# Shaping an antibody Fv against gamma-glutamylcyclotransferase

The target is gamma-glutamylcyclotransferase from Gammaproteobacteria.

Target sequence (residues cited without a prefix): MTIRVAVYGTLKKGLSNAHYLEHAHYLGTDCLTDIVLYDLGPWPGARLEASLGIDVEVYEIDTNQLQQLDELEDYDAIEPRNGMYDRIQIETRFGLAWVYLYLLPVEGRPRICSGGWLPGEGRDHRNMNDMEETTI

Starting Fv (heavy chain H: and light chain L:, each numbered sequentially): VH: QVQLQESGAEVMKPGASVKISCKATGYTFINDKQEWVKQRPGHGLEWIGEISPYNGTPYYNEKFKGKATFTADTSSNTAYMQLSSLTSEDSAVYYCARQIMATLYWGQGTTLTVSS VL: DIELTQSPATLSVTPGDSVSLSCRASQSVLAFAHWYQQKSHESPRLLIKYMKKHESGIPSRFSGSGSGTDFTLSINSVETEDFGMYFCQQFEMLPITFGGGTKLEIK

In silico complex, binder last:
């Protein structure tokens, strides 16, 4: 069975967790209007809300890779409410793909309704007052 | 089955250097950052920094820049922390930890005693 | 750096008492904080993640509450095995910081 994942955050090419997908088959990009992103600092979180389109990368993965992603995202298959992320299937250009959905509070965090997420602030890149570069 | 095994206790003289090892088993070593934490009696827990084993990139808490140096050896699944120019202030228990989405899973700790 | 202040520094109780341990952050950490237990000569053990959620295998007498700058670990009916140190940790921003700890000791 083919398993697909659509990723919007640290798992994207060139970002801090891209190595989880190093051996996965990259299918291409898509733009999903079913989700918005919240910028949590070192990582983003998606919610099921209509948007102007969020850029994702879509990969074909195996069961072992899915299990490693579930561990990374703290997805609890038995009781998803106990985890940091849930996941659901969303239609992409490449077929149905898993999308991780953030479960923790987002109040006060920037909401991203279009485009993509890039790391700008948070624990993995800089302290609050030390912004070494601005990138797109 | 996941385990972080640190090297044994060390007694060192001031001015020396020491290298503490942290061997990982039971998971894919390059997937997760390796964290280092210092614990002194009366001073609680202090985050020293972290290293990504995937690309060897370290991040140091500013308080420990110049004191601590991190490396990782992917062939042996082992992270290392070297502490230089030891003083009595470096006497502490040092933990390595596996970070999964900012949650820390700790090794057993390495006690370092610096005395003359 | 985000400073975490734990109070009280020491709680002396008898088994069966219920207690609350406080952690206050110098700025909001939303839900990005954990609670750890550390018994003598042991490494820290994760109890509560994201302020409110149990780690697997943690007894139900432990609970977490709060958000933002103020959060609490509660122990309903303390057992003899619960004596030790308790630390809060934040991960909203680097550097990762910990509270100074609360020692739970037998009266």
């Amino acid at each position: 069975m083919t398993i697909r994942v659509a990723v919007y955050g640290t798992l994207k090419k060139g970002l801090s967790n891209a190595h989880y997908l190093e051996h996965a088959h990259y299918l291409g990009t898509d733009c999903l209007t079913d989700i918005v992103l919240y910028d949590l600092g070192p990582w983003p979180g998606a919610r099921l809300e209509a948007s102007l389109g969020i850029d994702v990368e879509v990969y074909e993965i195996d069961t072992n890779q899915l299990q490693q992603l579930d561990e990374l995202e703290d997805y609890d298959a038995i009781e998803p409410r106990n985890g940091m992320y849930d996941r659901i299937q969303i239609e992409t250009r490449f077929g149905l793909a898993w999308v991780y959905l953030y479960l923790l509070p987002v109040e006060g965090r920037p909401r991203i309704c279009s485009g993509g997420w890039l790391p700008g602030e948070g624990r993995d890149h800089r302290n609050m007052n030390d912004m070494e570069e601005t990138t797109i | 089955q996941v385990q972080l095994q640190e090297s044994g206790a060390e007694v060192m003289k001031p001015g020396a250097s020491v290298k503490i090892s942290c061997k990982a088993t039971g998971y894919t070593f390059i997937n997760d950052k390796q964290e280092w934490v210092k614990q002194r009696p009366g001073h609680g827990l202090e985050w020293i920094g972290e290293i990504s084993p995937y690309n060897g990139t370290p991040y140091y808490n500013e308080k420990f820049k110049g004191k601590a140096t991190f490396t990782a050896d992917t062939s042996s699944n082992t992270a290392y922390m070297q502490l230089s120019s030891l003083t009595s202030e470096d006497s502490a228990v040092y933990y390595c930890a596996r970070q999964i989405m900012a949650t820390l899973y700790w090794g057993q700790g390495t006690t370092l005693t610096v005395s003359s | 750096d985000i400073e975490l202040t734990q109070s009280p520094a020491t709680l002396s109780v008898t088994p069966g008492d219920s207690v609350s341990l406080s952690c206050r952050a110098s700025q909001s950490v939303l839900a990005f904080a954990h609670w750890y237990q550390q018994k003598s000569h042991e490494s820290p053990r994760l109890l509560i993640k994201y302020m409110k959620k149990h780690e697997s295998g943690i007894p139900s007498r432990f609970s977490g509450s709060g958000s933002g700058t103020d959060f609490t670990l509660s122990i309903n009916s303390v057992e003899t095995e619960d004596f030790g140190m308790y630390f809060c940790q934040q991960f909203e921003m680097l550097p990762i910081t910990f509270g100074g700890g609360t020692k739970l000791e037998i009266k």

All structures and binding outcomes here are predictions, with no measured affinities behind them.

## The CDR1 loops and the tip of CDR-H3

The first mutant, H:N31E/L:F32I, is computed to be strongly unfavorable. In the starting design, H:N31 in CDR-H1 makes backbone hydrogen bonds to H19 and Y20, rests against Y20 and hydrogen-bonds to Q68, while L:F32 in CDR-L1 lies against Y102. The mutant cannot be placed reliably on the target. A charge beside the target's rings or the loss of the light-chain aromatic could be responsible, and the starting design remains the incumbent.

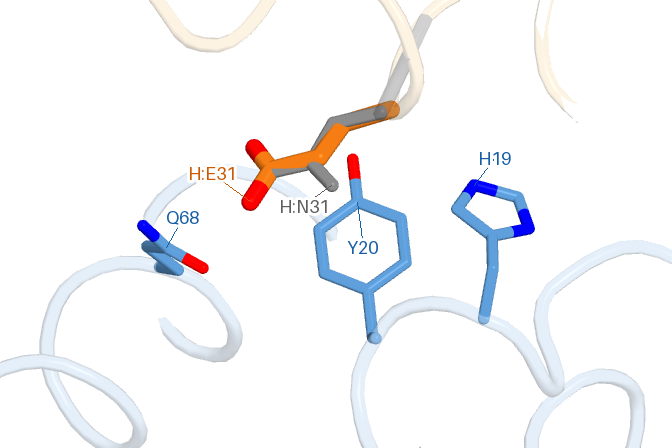
H:N31E overlaid on the starting pose near H19, Y20 and Q68, with the old side chain gray, the new one orange and target residues blue. In every panel, a dashed line is a polar contact in that particular model; some don't hold up in repeat predictions, and the text doesn't count them.

H:I30T/H:Y54R/H:M101R comes out favorable in the computation and becomes the incumbent. At the tip of CDR-H3, methionine lay against W43, E73, M84 and Y85. Arginine retains W43 and M84, forms a salt bridge with E73 and hydrogen-bonds to the L72 backbone. A long side chain with a charged end plausibly suits this partly hydrophobic, partly acidic site, though its share of the gain is unknown. H:R54 in CDR-H2 leans on H19 as the tyrosine did, whereas H:T30 gives up the backbone hydrogen bond to that residue. The pose shifts, and H:N31 loses its bond to Y20.

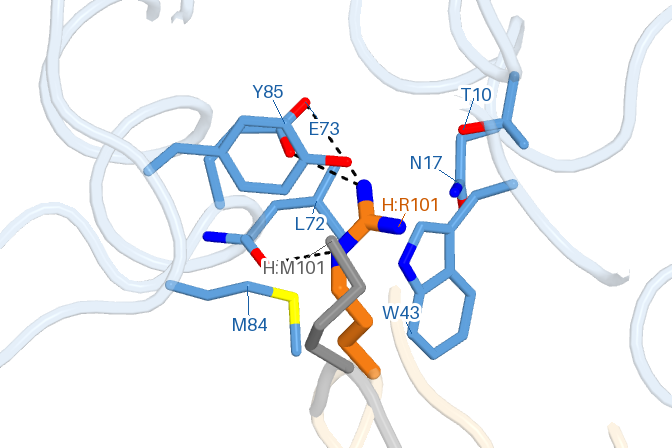
H:M101R among T10, N17, W43, L72, E73, M84 and Y85.

On its own, H:N31F is computed to be favorable, and it is carried forward. Phenylalanine preserves the backbone hydrogen bond to H19 and the packing against H19 and Y20, and also reaches Q68. The likely explanation is that a broad ring covers these helical residues better than a small amide does.

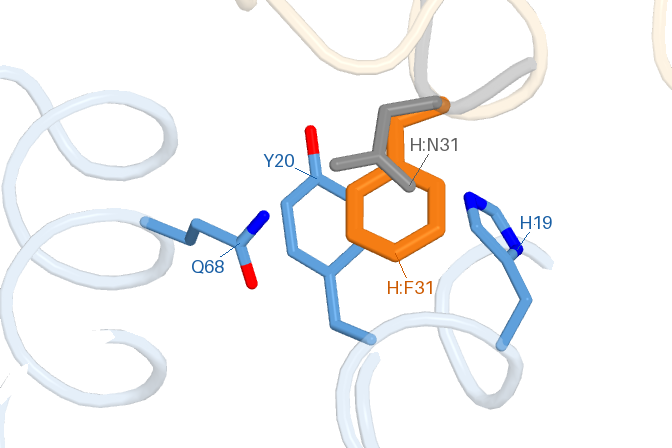
H:N31F beside H19, Y20 and Q68.

## The acidic patch and the light-chain face

For H:N55I/H:R101F/L:Y50K the computed outcome is strongly unfavorable. H:N55 had no lasting contact, but H:R101 paired with E73, and L:Y50 in CDR-L2 hydrogen-bonded to D74 while lying across D74, M84 and L104. No dependable pose emerges. Removing the partners of both neighboring acids may be too much, although the substitutions cannot be judged separately.

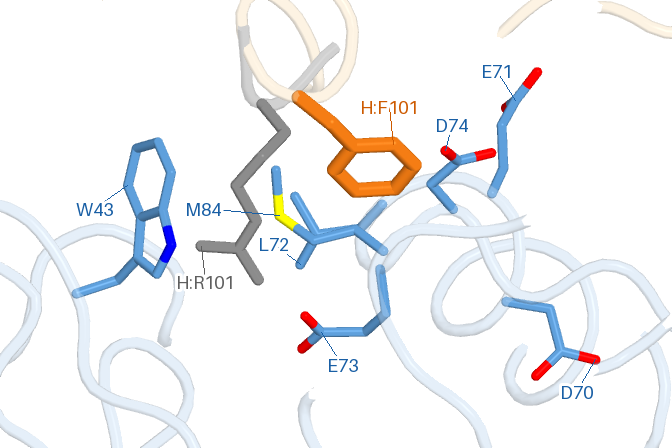
H:R101F overlaid on the incumbent's pose, with W43, D70 to D74 and M84.

L:L30I/L:F32H/L:F91Q is also computed to be unfavorable, though less severely. L:I30 stays against R109. L:H32 exchanges the phenylalanine's packing on L104 and R109 for a hydrogen bond to Y102, and L:Q91 in CDR-L3 loses a glancing contact with M84. The H:T28 bond to Q68 and the packing of L:Y50 on D74 disappear too. The new hydrogen bond may be poor compensation for the lost nonpolar contact.

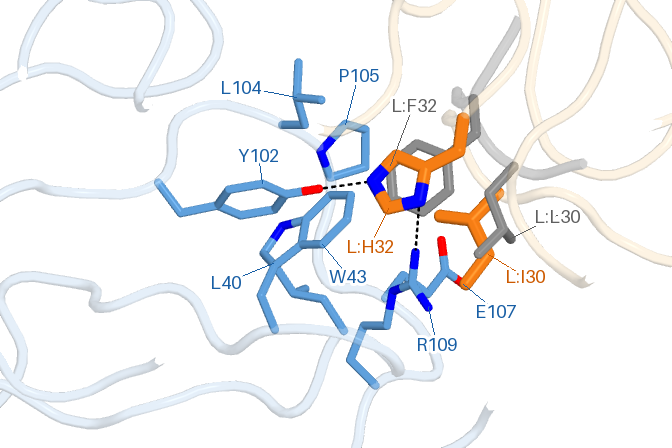
L:F32H and L:L30I near W43, Y102, L104, P105 and R109.

## Around Y20 and W43

The computation rates H:T28I/H:D32N as favorable, making it the incumbent. H:I28 merely brushes Q68, to which threonine was hydrogen-bonded, and H:F31 no longer packs there. H:N32 keeps the aspartate's hydrogen bond to Y20. These contacts do not explain the gain, but shedding a negative charge near an acidic helix might contribute.

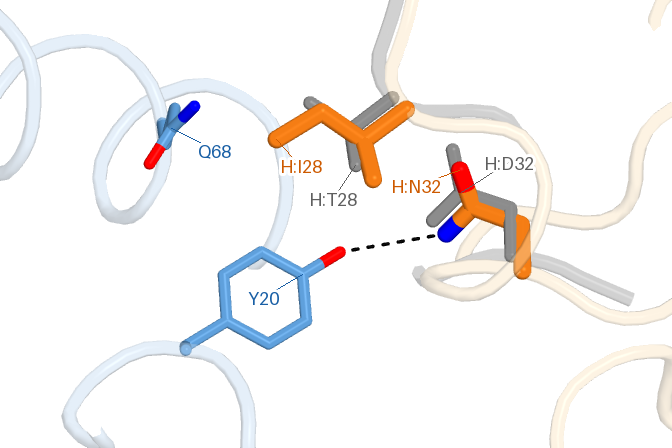
H:D32N and H:T28I with Y20 and Q68.

H:F31M/L:F32Y is computed to be unfavorable. Methionine reproduces the phenylalanine's contacts with H19 and Y20. L:F32 was resting on W43 and L104; tyrosine keeps L104, leaves W43, packs against Y102 and hydrogen-bonds to both Y102 and the P105 backbone. Its hydroxyl may draw the ring away from a useful partner, or the flexible methionine may fit less well than a rigid ring.

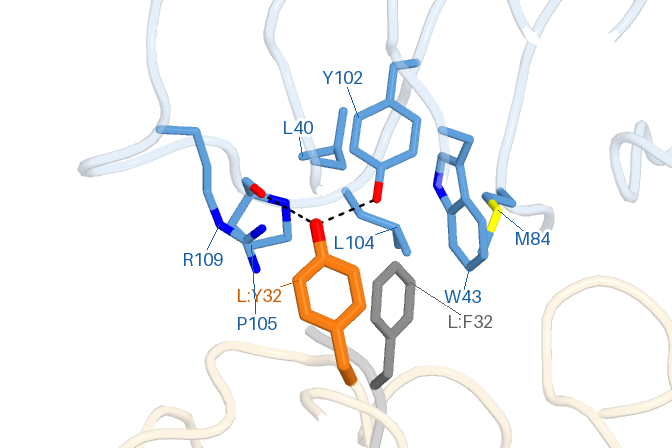
L:F32Y among W43, M84, Y102, L104 and P105.

## CDR-H3 and the end of the acidic helix

With H:S52N/H:T103R/L:L30G the computed change is favorable, and this mutant takes over. H:T103 had no stable contact. Arginine there hydrogen-bonds to the backbone of E71 and L72, and both packs against and forms a salt bridge with D74. Exposed carbonyls at a helix end, next to an acid, are natural partners for a guanidinium group, so this is the likeliest source of the gain.

Position H:52 stays out of steady contact, and L:G30 lets go of R109. L:Y50 picks up G83, while peripheral contacts with H125, R126 and N129 are lost.

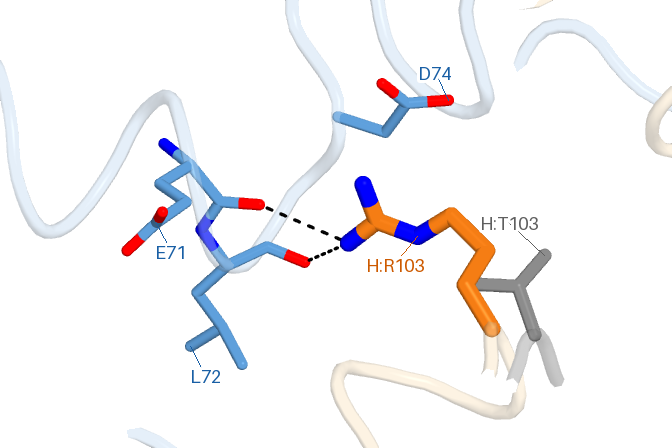
H:T103R beside E71, L72 and D74.

H:Y59F/H:R101K/H:A102V is computed to be neutral, so the incumbent stays. In a shifted pose, lysine maintains the E73 salt bridge and the packing on W43 and L72, but lacks arginine's M84 contact and hydrogen bond to T10. H:V102 sits more fully against W43 than alanine did, and H:F59 leaves E133 to graze N129. Small gains and losses may cancel.

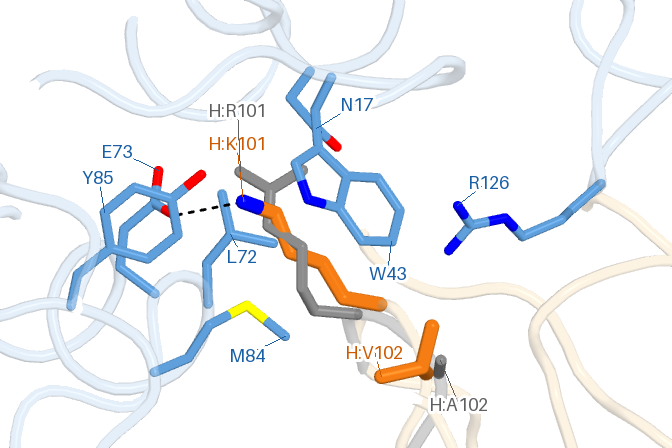
H:R101K and H:A102V near W43, L72, E73, M84 and Y85.

## CDR-L2 and its neighbors

An unfavorable result is computed for H:R101N/L:Y50A/L:F91A. Asparagine replaces the arginine's salt bridge and packing with a hydrogen bond to the L72 backbone. L:A50 still touches M84 and L104 but loses D74 and G83. As the pose moves, L:A91, at a previously unengaged position, bonds through its backbone to R126, and H:N52 bonds to D130. Meanwhile L:K53 and L:H54 lose hydrogen bonds to G83 and N82. Loosening the hold of CDR-L2 plausibly costs more than the new contacts return.

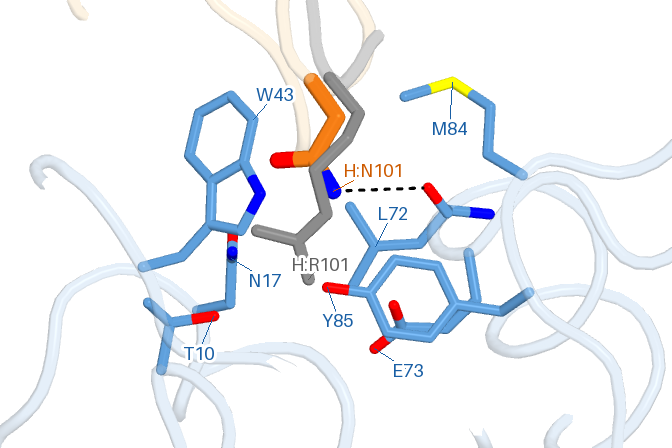
H:R101N with T10, W43, L72, E73 and M84.

L:K53H/L:H54T makes essentially no computed difference and is not retained. L:H53 keeps the lysine's hydrogen bonds to the R81 and G83 backbone and its packing on N82, adding a bond to the N82 backbone and contact with L104. L:T54 loses the backbone hydrogen bond to N82. This target loop appears to accept more than one arrangement of polar partners.

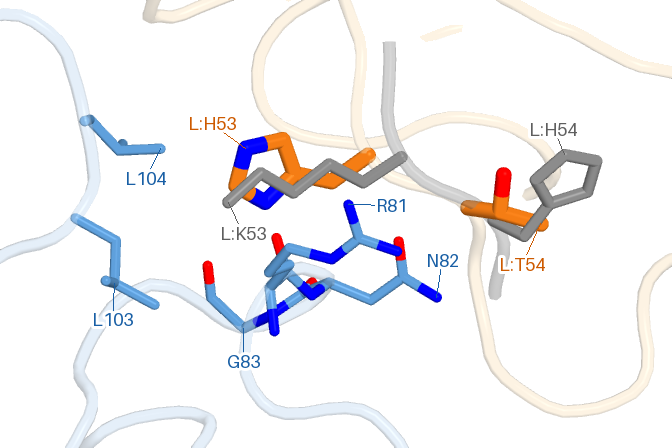
L:K53H and L:H54T along R81, N82, G83 and L104.

H:R101S/L:L94F is likewise computed to be neutral, leaving the incumbent in place. Serine offers only a hydrogen bond to the L72 backbone, which H:R103 now loses, and L:F94 just grazes R126 where leucine had no steady contact. The contacts do not explain why losing the E73 salt bridge and W43 packing costs so little. Arginine at H:101 seems dispensable in this setting, so it may not account for the asparagine mutant's decline.

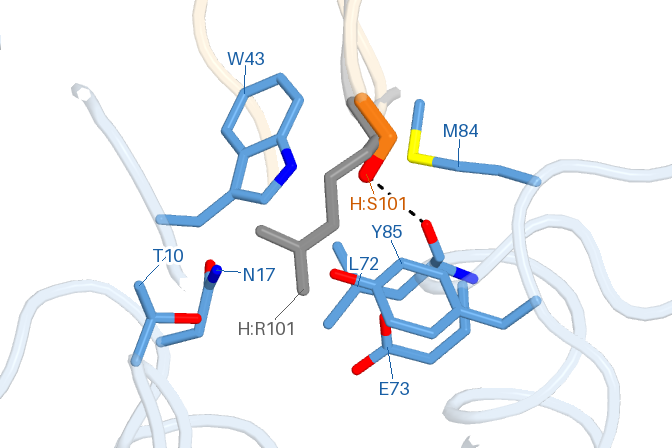
H:R101S with T10, W43, L72, E73 and M84.

H:I28L/L:Y50V/L:F91Y is computed to be unfavorable. H:L28 remains at the fringe of Q68, and L:Y91 gains contact with W43. Like alanine, valine at L:50 retains M84 and L104 but loses D74 and G83. The pose again shifts, breaking the L:H54 bond to N82 and separating H:R101 from M84. The repeated pattern suggests that tyrosine's reach and hydroxyl help seat CDR-L2.

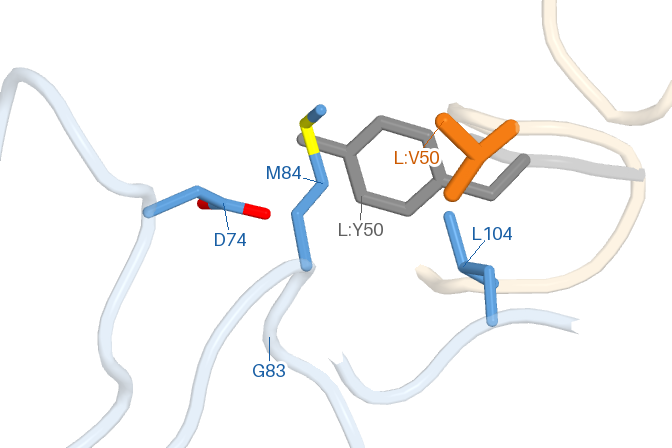
L:Y50V near D74, G83, M84 and L104.

## The H19 and E71 helices

H:F31G/H:I100L/L:F91Y registers as strongly unfavorable in the computation. Glycine loses the backbone hydrogen bond to H19 and the packing on H19 and Y20, only skimming N17 and H19. H:L100 covers E71 and L72 as isoleucine did. In the altered pose, L:Y91 packs and backbone-bonds with R126, and H:K33 meets N129. Loss of the H:31 ring is the most plausible cause, consistent with its benefit when introduced alone.

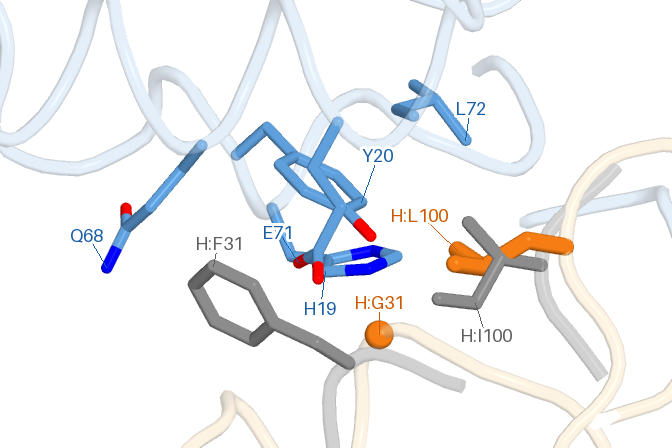
H:F31G and H:I100L with H19, Y20, Q68, E71 and L72.

## What the target asks of a binder

The best design is the incumbent established by H:S52N/H:T103R/L:L30G. It also carries H:T28I/H:I30T/H:N31F/H:D32N/H:Y54R/H:M101R, and is computed to be far more favorable than the start, with a confidently modelled interface.

Final Fv: VH: QVQLQESGAEVMKPGASVKISCKATGYIFTFNKQEWVKQRPGHGLEWIGEINPRNGTPYYNEKFKGKATFTADTSSNTAYMQLSSLTSEDSAVYYCARQIRARLYWGQGTTLTVSS VL: DIELTQSPATLSVTPGDSVSLSCRASQSVGAFAHWYQQKSHESPRLLIKYMKKHESGIPSRFSGSGSGTDFTLSINSVETEDFGMYFCQQFEMLPITFGGGTKLEIK

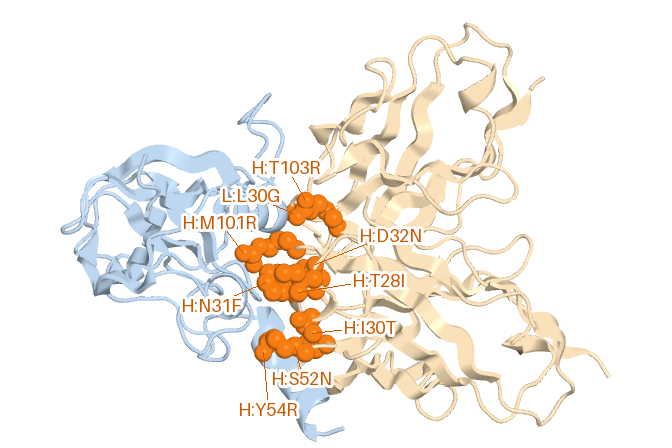
The final complex, with the target pale blue, the binder pale orange and side chains that differ from the start as orange spheres.

The predictions favor phenylalanine at H:31 against H19 and Y20, the only substitution whose benefit is seen in isolation, with a neutral hydrogen-bonding partner for Y20 at H:32. Around the acidic stretch from E71 to D74 they favor positive charge: H:R98 pairs with E71, H:R103 and framework L:K49 pair with D74, and H:I100 supplies aliphatic packing on E71 and L72. H:R101 reaches E73 and W43, although lysine and serine are tolerated in the combinations tried.

On the light chain, the predictions favor tyrosine at L:50, spanning D74, G83, M84 and L104, and phenylalanine at L:32 beside W43. Polar residues at L:53 and L:54 follow the loop from R81 to G83, and L:E92 pairs with R109.

The changes to avoid are replacing L:Y50 or L:F32 and removing the ring at H:31, especially for glycine or glutamate. Every such mutant is computed to be unfavorable, though each carries other substitutions as well. Extra hydrogen bonds to Y102 or R126 do not rescue them.